# Nanobody mutations at the surface of a YolD-like protein

A glutamate flanked by two isoleucines, close to the C-terminus, marked the site studied here on a YolD-like protein from Cytophagales. The sequence used may represent a single domain of that protein, and the binder was a nanobody (VHH). All structures and changes in binding described below were predicted by computation, and none was observed experimentally.

Target sequence: MKTVEKIEKEQIKQLKFCRKEVLADKDARKKRDFDLMRAQALGNLLKNKVSITFETADEKVYQVQTTIWAVGSEFVCLKSDISIPINSIIEIE

Starting nanobody: QVQLQESGGGLVQPGGSLRLSCAASGRTGRTFAMGWFRQAPGKGREFVASILLYNLRTDYTDSVKGRFTISRDNAKNTMYLQMNNLKPEDTATYYCARQTNLRDVRNPEDYDHWGQGTQVTVSS

Backbone model:
């Protein structure tokens, strides 16, 4: 049984990620991409935190509250050497 | 305000089939999981099936495995329960429900919104 677990960004480094795309729906993937770009723009200017919900390789679901430092082609960088693969992200709020 | 509306119930003979639908309307918001539960008179709500919306993984109670199939219409906010080889013990009011935050998909107390139910009666 799985629940969404709140996690601190510093704990993300010890998590393992699957390279497999977590969202089944193509429109959901497009919305995720748009939400990431919007969050990066607002975060860079306003330092707003967002809530990122993501799945790890063991199929656990986590949620982190954080600012987004950068959005690359495959990864979202949070801070320091902490990143989340975009294909593991379920939702950004 | 979100509303869940079940449909597709009815009277059917043993061995028959029914397809239940659960349409979501109103401000649906975030949904991580949807489920089907059933309640026979004088009994509590029993988990039947669930589906995670982001990856479409499913779960079933043992008594319906191989006979019932939960699915989602990729066109819109509608979940289905295909019920084959129905038996008298499947007689119950069937409810759909949704979780806005992912929790125990088998626990009815972990669902935030419920439909009003549709009656399924399996009788010879």
């Amino acid at each position: 049984m799985k629940t969404v677990e709140k996690i601190e960004k510093e704990q993300i480094k010890q998590l393992k990620f699957c390279r497999k795309e977590v969202l089944a729906d193509k429109d959901a993937r497009k919305k995720r991409d748009f939400d990431l770009m919007r969050a990066q723009a607002l975060g860079n200017l306003l330092k707003n935190k967002v809530s990122i919900t993501f799945e790890t390789a063991d199929e656990k679901v986590y949620q982190v509250q954080t600012t987004i430092w950068a959005v690359g082609s495959e990864f979202v960088c949070l801070k320091s050497d902490i990143s989340i693969p975009i294909n593991s992200i379920i939702e950004i709020e | 305000q979100v509303q869940l509306q079940e449909s597709g119930g009815g009277l059917v003979q043993p061995g028959g089939s029914l397809r239940l639908s659960c349409a979501a309307s109103g401000r649906t918001g975030r949904t991580f999981a949807m489920g089907w539960f059933r309640q026979a008179p004088g009994k509590g709500r029993e988990f039947v099936a669930s589906i995670l919306l982001y990856n479409l993984r499913t779960d079933y109670t043992d008594s319906v495995k191989g006979r019932f199939t939960i699915s989602r219409d990729n066109a819109k906010n509608t979940m289905y329960l295909q019920m084959n080889n129905l038996k008298p013990e499947d007689t119950a009011t069937y409810y759909c429900a949704r979780q806005t935050n992912l929790r125990d998909v088998r626990n009815p107390e972990d669902y935030d919104h419920w439909g009003q139910g549709t009656q399924v009666t399996v009788s010879s």

Residues were numbered sequentially along each chain, not by an antibody convention. In the starting model, the binder's CDR1 placed R30 against the target's E91 and E93, and F32 against I90. In CDR2, Y54 lay on V22 and I90, L56 touched A24, and R57 paired with E59. In CDR3, L102 met V61 and D104 met M1. All mutations were in the binder, and each mutant was built on and compared with the best design so far, called the template.

## D104S

D104S was disfavored by the calculation. The CDR3 aspartate had rested against the target's M1, and with serine the complex could not be modelled reliably. The smaller side chain may have offered too little reach toward the target's N-terminus.

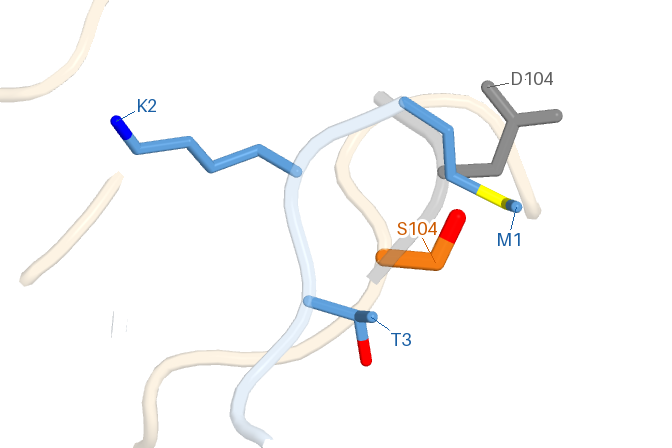
D104S beside target residues M1, K2 and T3, with the old side chain in gray, the new one in orange and the target's residues in blue. Each close-up shows one of several predicted models, with close polar atoms joined by dashes; the text counts only contacts that most of the models share.

## Y54F+R57N

The CDR2 double mutant Y54F+R57N underperformed in silico. Y54 had contacted the target's V22 and I90 and formed a backbone-to-backbone hydrogen bond with A24, while R57 had made a salt bridge to E59. The mutant, lacking both a hydroxyl and a positive charge, had no well-defined position on the target. This comparison could not separate the two losses.

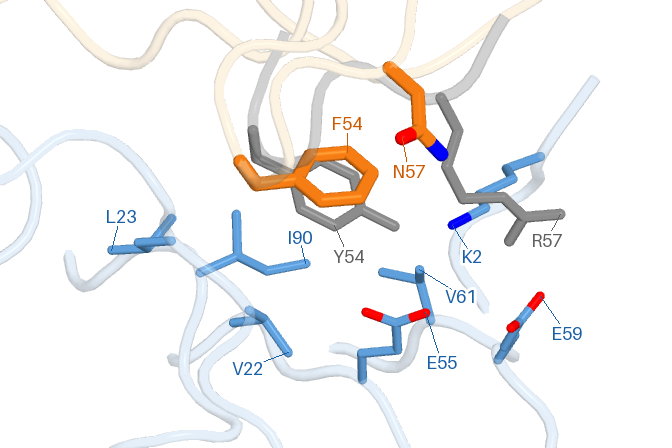
Y54F+R57N with target residues including V22, E55, E59 and I90.

## L102E

The calculation disfavored L102E. Leucine in CDR3 had made a hydrophobic contact with the target's V61, whereas the glutamate mutant's placement was uncertain. A carboxylate is costly to bury against valine, and it may also have been repelled by the site's own glutamates.

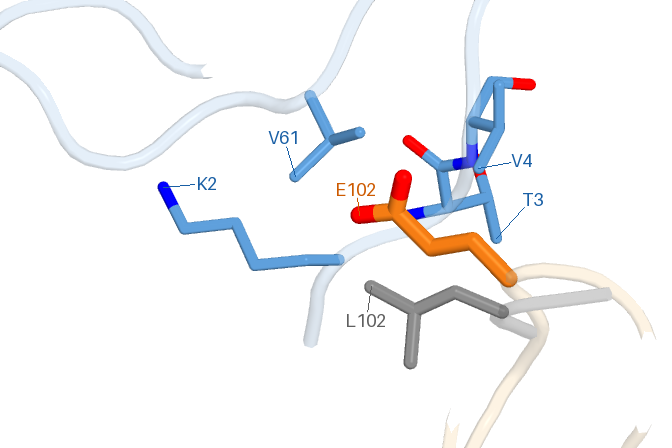
L102E laid onto the template's pose, with target residues K2, T3, V4 and V61.

## Y54F

On its own, Y54F underperformed the template in silico, and no dependable binding mode emerged. Phenylalanine retained the ring that had met the target's V22 and I90, as well as the backbone that had bonded to A24. The result therefore suggested a role for the hydroxyl, although the starting contacts did not reveal one.

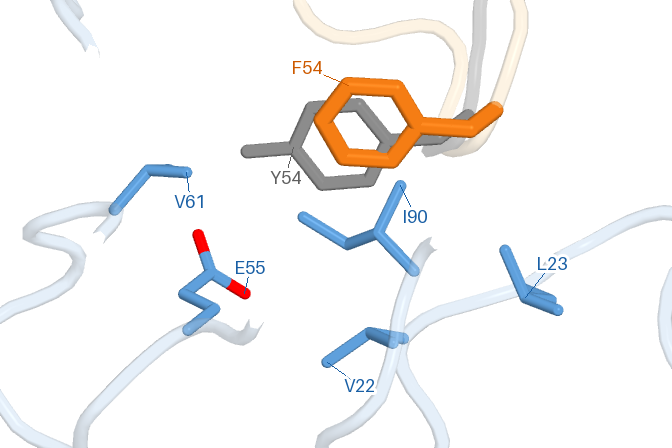
Y54F among target residues V22, L23, E55, V61 and I90.

## D104L

D104L was disfavored by the calculation. Leucine might have been expected to suit the target's M1 better than aspartate did, yet the model could not settle on an arrangement for the complex. Together with the serine result, this suggested that neither removing the charge nor adding hydrophobic bulk was sufficient here.

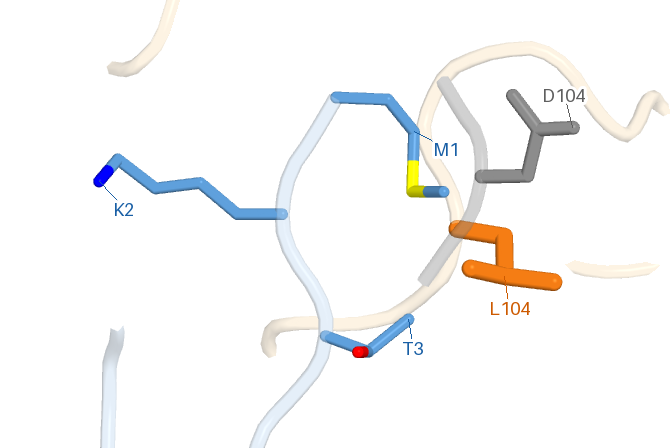
D104L next to target residues M1, K2 and T3.

## R30P

R30P outperformed the starting design in silico and became the template. The CDR1 arginine had formed salt bridges with the target's E91 and E93. Proline gave these up and lay against K31, on a target helix, and the nanobody shifted on the surface.

The binder's N101 now packed against E91 and hydrogen-bonded to it, and R57 gained packing with E59. The contacts of L56 with A24 and D104 with M1 were lost. Proline restricts the backbone and may have helped CDR1 adopt a shape that let CDR3 take over the C-terminal glutamates.

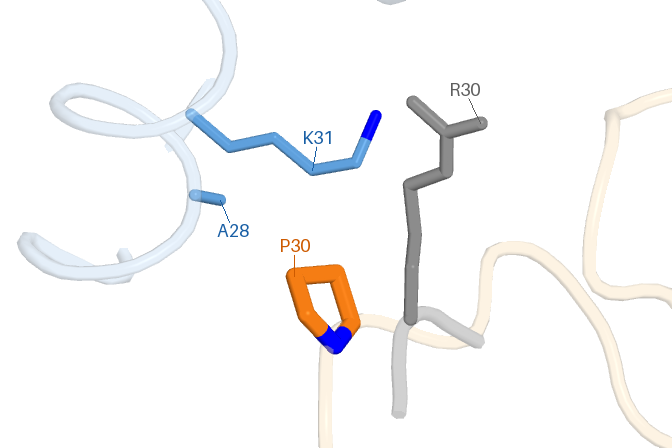
R30P near target residues A28 and K31, with the old binder laid onto the new pose.

## F32Y+R103V

F32Y+R103V was strongly disfavored by the calculation. In the new template, F32 of CDR1 lay on the target's I90 and E91, and R103 of CDR3 formed a salt bridge with E93. The mutant could not be placed with confidence. Valine could not replace that charge pair, and the added hydroxyl may have crowded the strand, but neither effect was isolated.

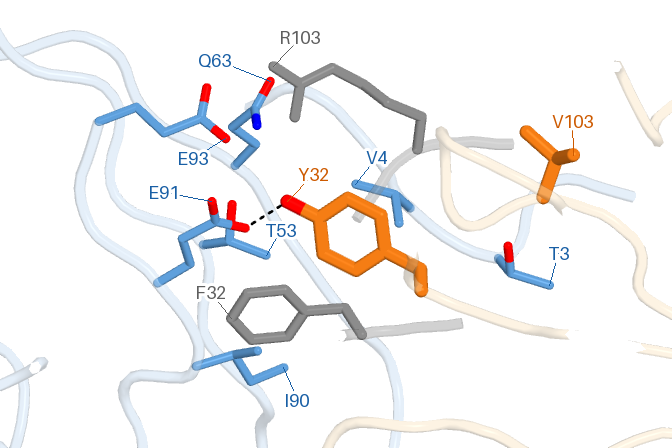
F32Y+R103V with target residues including I90, E91 and E93.

## N101L

N101L underperformed by a wide margin in silico. The CDR3 asparagine had hydrogen-bonded to the target's E91 and packed against E91 and E93, and without it the binding mode was unresolved. Leucine is similar in size but has no side-chain donor, so it probably left these carboxylates facing an unsuitable nonpolar group.

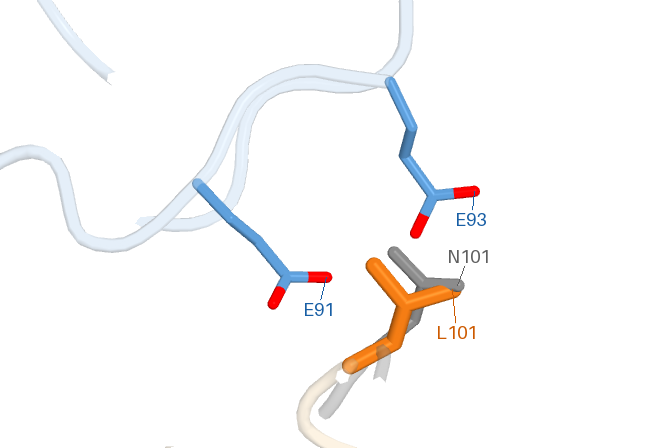
N101L beside target residues E91 and E93.

## Y54G+L102Y

The calculation heavily disfavored Y54G+L102Y. Y54 had covered the target's L23 and I90, while L102 had touched V4 and hydrogen-bonded through its backbone to E91. No reliable complex was predicted for the mutant. Glycine removed a ring from one hydrophobic patch and tyrosine introduced a bulky one at another, and either change could have been responsible.

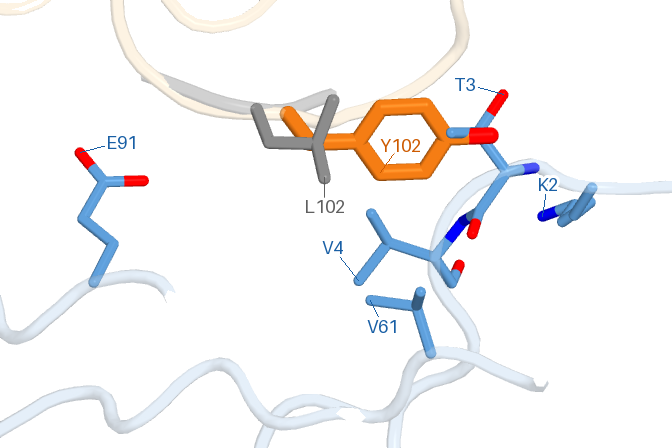
L102Y from the double mutant, laid onto the template's pose, with target residues including V4, V61 and E91.

## R57Y

R57Y greatly underperformed in silico. Arginine had formed salt bridges with the target's E55 and E59, packed against E59 and hydrogen-bonded to its backbone. With tyrosine, the nanobody's position became uncertain, most likely because a neutral ring could not complement this acidic patch.

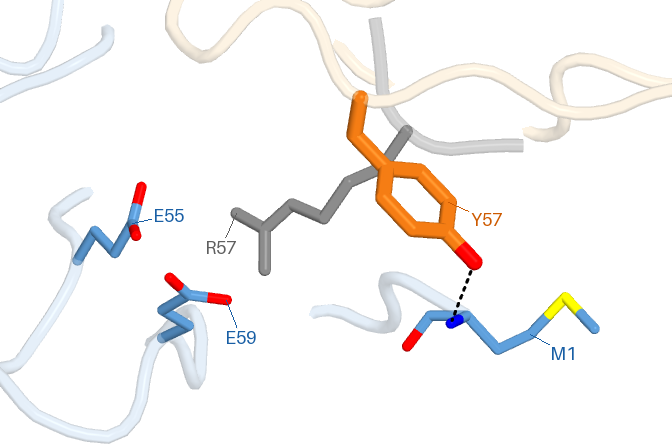
R57Y with target residues M1, E55 and E59.

## T31I

T31I was favored by the calculation and was carried forward alongside R30P. Neither threonine nor isoleucine at this CDR1 position touched the target consistently, so direct contacts did not explain the gain. Elsewhere, the binder's Y54 acquired a hydrogen bond to the target's E55, which pointed to a possible indirect effect on loop positioning.

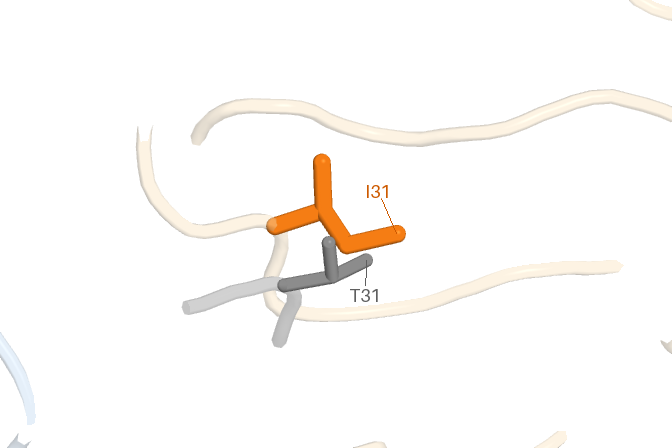
T31I, with no target residue close enough to be drawn.

## F32H+D104Q

F32H+D104Q far outperformed the template in silico, and both mutations were retained. Histidine kept the contact that F32 had made with the target's E91 but lost the one with I90. D104 had only grazed M1 and T3, whereas glutamine hydrogen-bonded to the backbone of T3 and V4. The binder's Y54 also gained packing against E55.

Glutamine has a long reach and an amide that can both donate and accept hydrogen bonds, a combination absent from aspartate, serine and leucine. Histidine, a polar ring, was also a plausible neighbor for a glutamate. Neither mutation was tested alone, so the gain belonged to the pair.

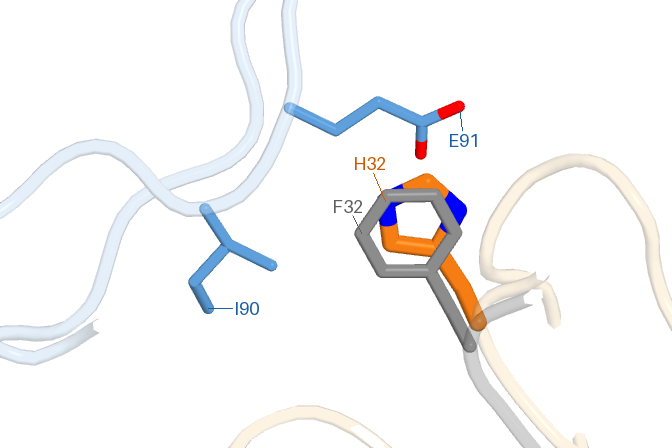
F32H from the double mutant, beside target residues I90 and E91.

## R57S

R57S was sharply disfavored by the calculation. In this template, arginine engaged the target's E59 through a salt bridge and a hydrogen bond to its backbone. The serine mutant yielded no trustworthy pose. That a small neutral residue fared poorly, as a large one had, implicated the missing charge more than crowding.

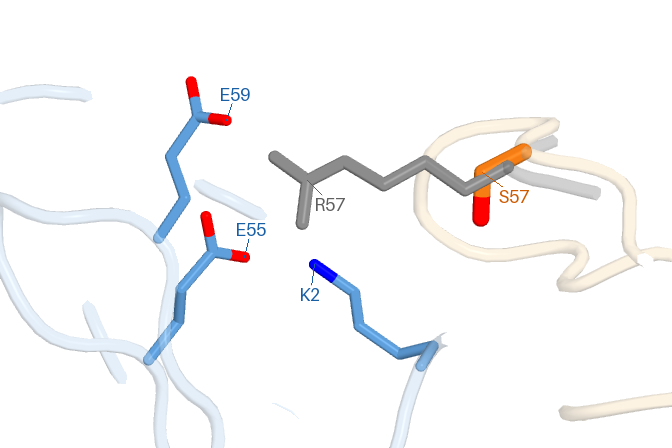
R57S with target residues K2, E55 and E59.

## R57Y+Q104A

R57Y+Q104A underperformed severely in silico, and its binding mode was left undefined. Tyrosine removed the charge paired with the target's E59, and alanine removed the amide that had reached the backbone of T3 and V4. Since R57Y had already been damaging on an earlier template, the cost of Q104A could not be judged.

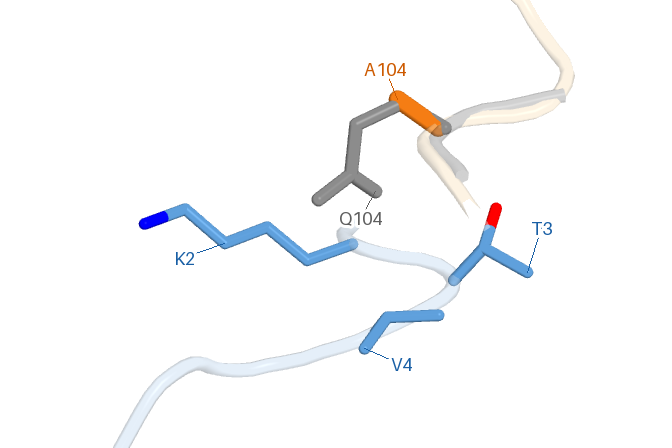
Q104A from the double mutant, laid onto the template's pose, with target residues K2, T3 and V4.

## R57Y

Applied alone to the current template, R57Y was strongly disfavored by the calculation. The arginine's bonds to the target's E59 were again forfeited, and the model could not locate the nanobody reliably. Keeping Q104 thus did not make up for a neutral residue at position 57.

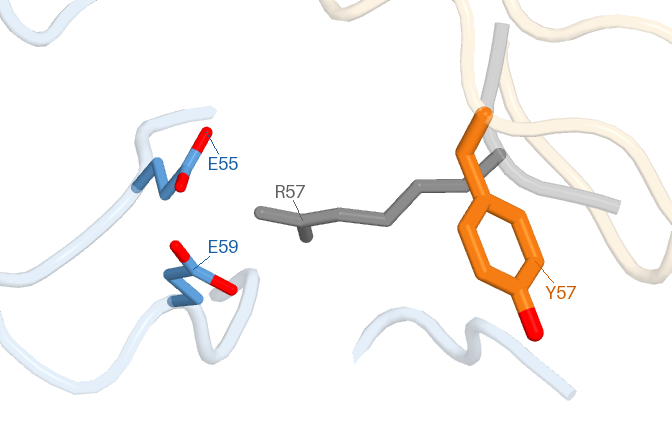
R57Y facing target residues E55 and E59.

## R103K

R103K substantially underperformed in silico. Arginine had formed a salt bridge with the target's E93, but lysine made only glancing contact with T3 and V4. The binder's N101 gained a hydrogen bond to E93, evidently without compensating. Positive charge alone appeared insufficient here, perhaps because the bridge required the reach and planar geometry of the guanidinium group.

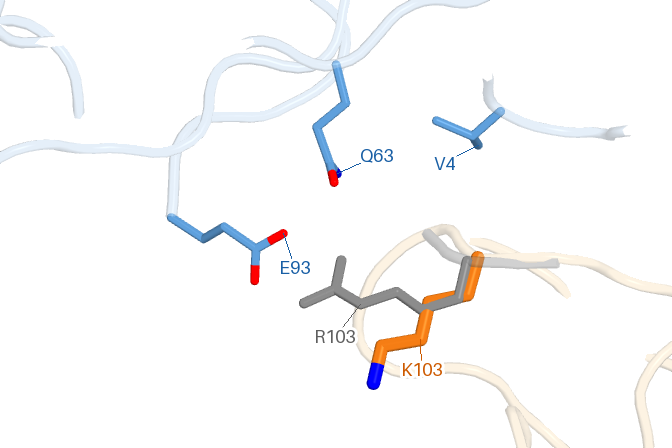
R103K with target residues V4, Q63 and E93.

## V105N

The calculation disfavored V105N by a large margin. This CDR3 valine had packed against the target's T3 and hydrogen-bonded to it through the binder's backbone. The asparagine mutant had no clearly predicted position. Although its backbone could in principle have made the same bond, the branched, nonpolar valine may have been needed to hold the two segments together.

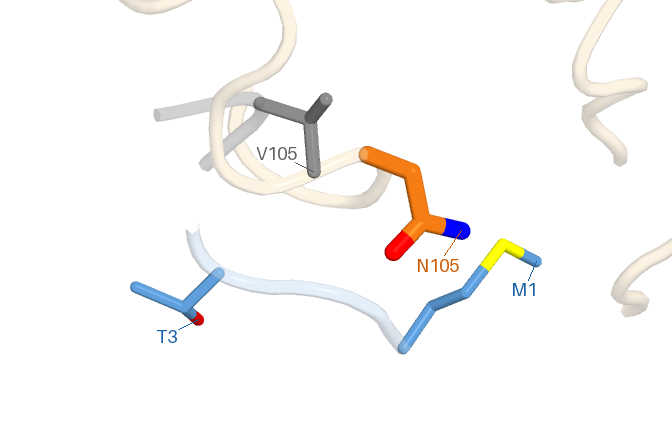
V105N next to target residues M1 and T3.

## R57K

R57K performed about as well as the template in silico and was not adopted. Lysine kept no persistent contact with the target, whereas arginine had bonded to both the side chain and the backbone of E59. Set against the serine and tyrosine results, this suggested that a positive charge near the acidic patch mattered more than any particular bond.

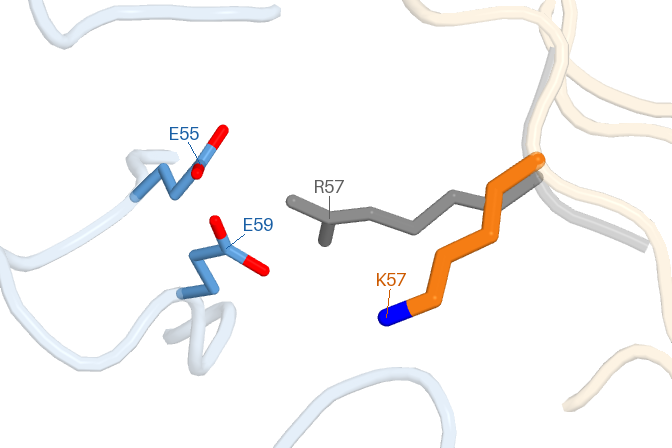
R57K near target residues E55 and E59.

## T100G+L102V

T100G+L102V was heavily disfavored by the calculation. Glycine, like threonine, only brushed the target's E91. Valine preserved the leucine's contact with V4 and its backbone hydrogen bond to E91, and it added packing with T53 and E91 and a backbone hydrogen bond to Q63.

In CDR2, however, Y54 lost its packing with E55, and R57 lost its hydrogen bond to the E59 backbone. A shorter side chain or a more flexible CDR3 may have reseated the nanobody at the expense of CDR2, although the two mutations were not separated.

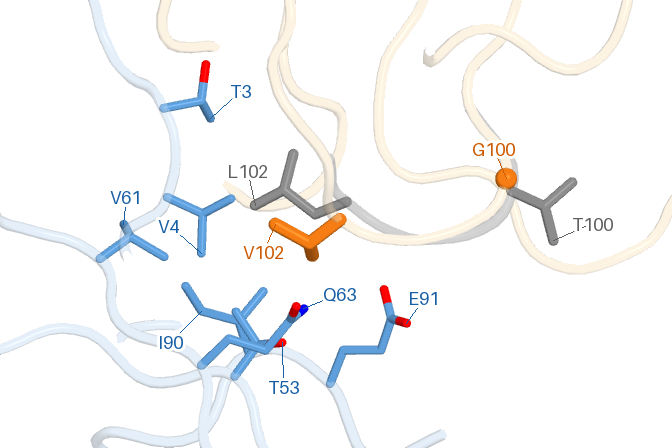
T100G+L102V with target residues including V4, T53, Q63 and E91.

## Final design

The best design carried R30P+T31I+F32H+D104Q. It far outperformed the starting nanobody in silico, and its interface was predicted with confidence.

Final nanobody: QVQLQESGGGLVQPGGSLRLSCAASGRTGPIHAMGWFRQAPGKGREFVASILLYNLRTDYTDSVKGRFTISRDNAKNTMYLQMNNLKPEDTATYYCARQTNLRQVRNPEDYDHWGQGTQVTVSS

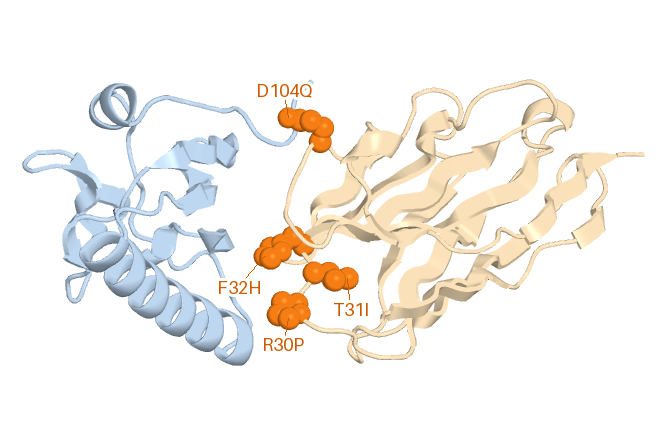
The whole final complex, with the target in pale blue, the binder in pale orange and the side chains that differ from the start as orange spheres.

## What the predictions favored at this site

The modelled interface rested largely on CDR3, which linked the target's two termini. At the acidic C-terminal strand, the predictions favored a hydrogen-bond donor at binder position 101, facing E91, and arginine at 103, facing E93. At the N-terminus, they favored nonpolar L102 and V105 against V4 and T3, with Q104 bonding to the target's backbone.

In CDR2, the preferred residues were tyrosine at 54, with its ring on V22 and I90 and a hydrogen bond to E55, and arginine or lysine at 57, near E59. In CDR1, they were proline at 30 against the target's K31, isoleucine at 31 without direct contact, and histidine at 32 against E91. H32 and Q104 were supported only as a pair.

The predictions argued against neutral residues at 57, phenylalanine at 54, leucine at 101, lysine at 103 and asparagine at 105. On the starting design, they also disfavored glutamate at 102 and serine or leucine at 104. Extra contacts in one loop were no assurance of better predicted binding when another loop lost its own.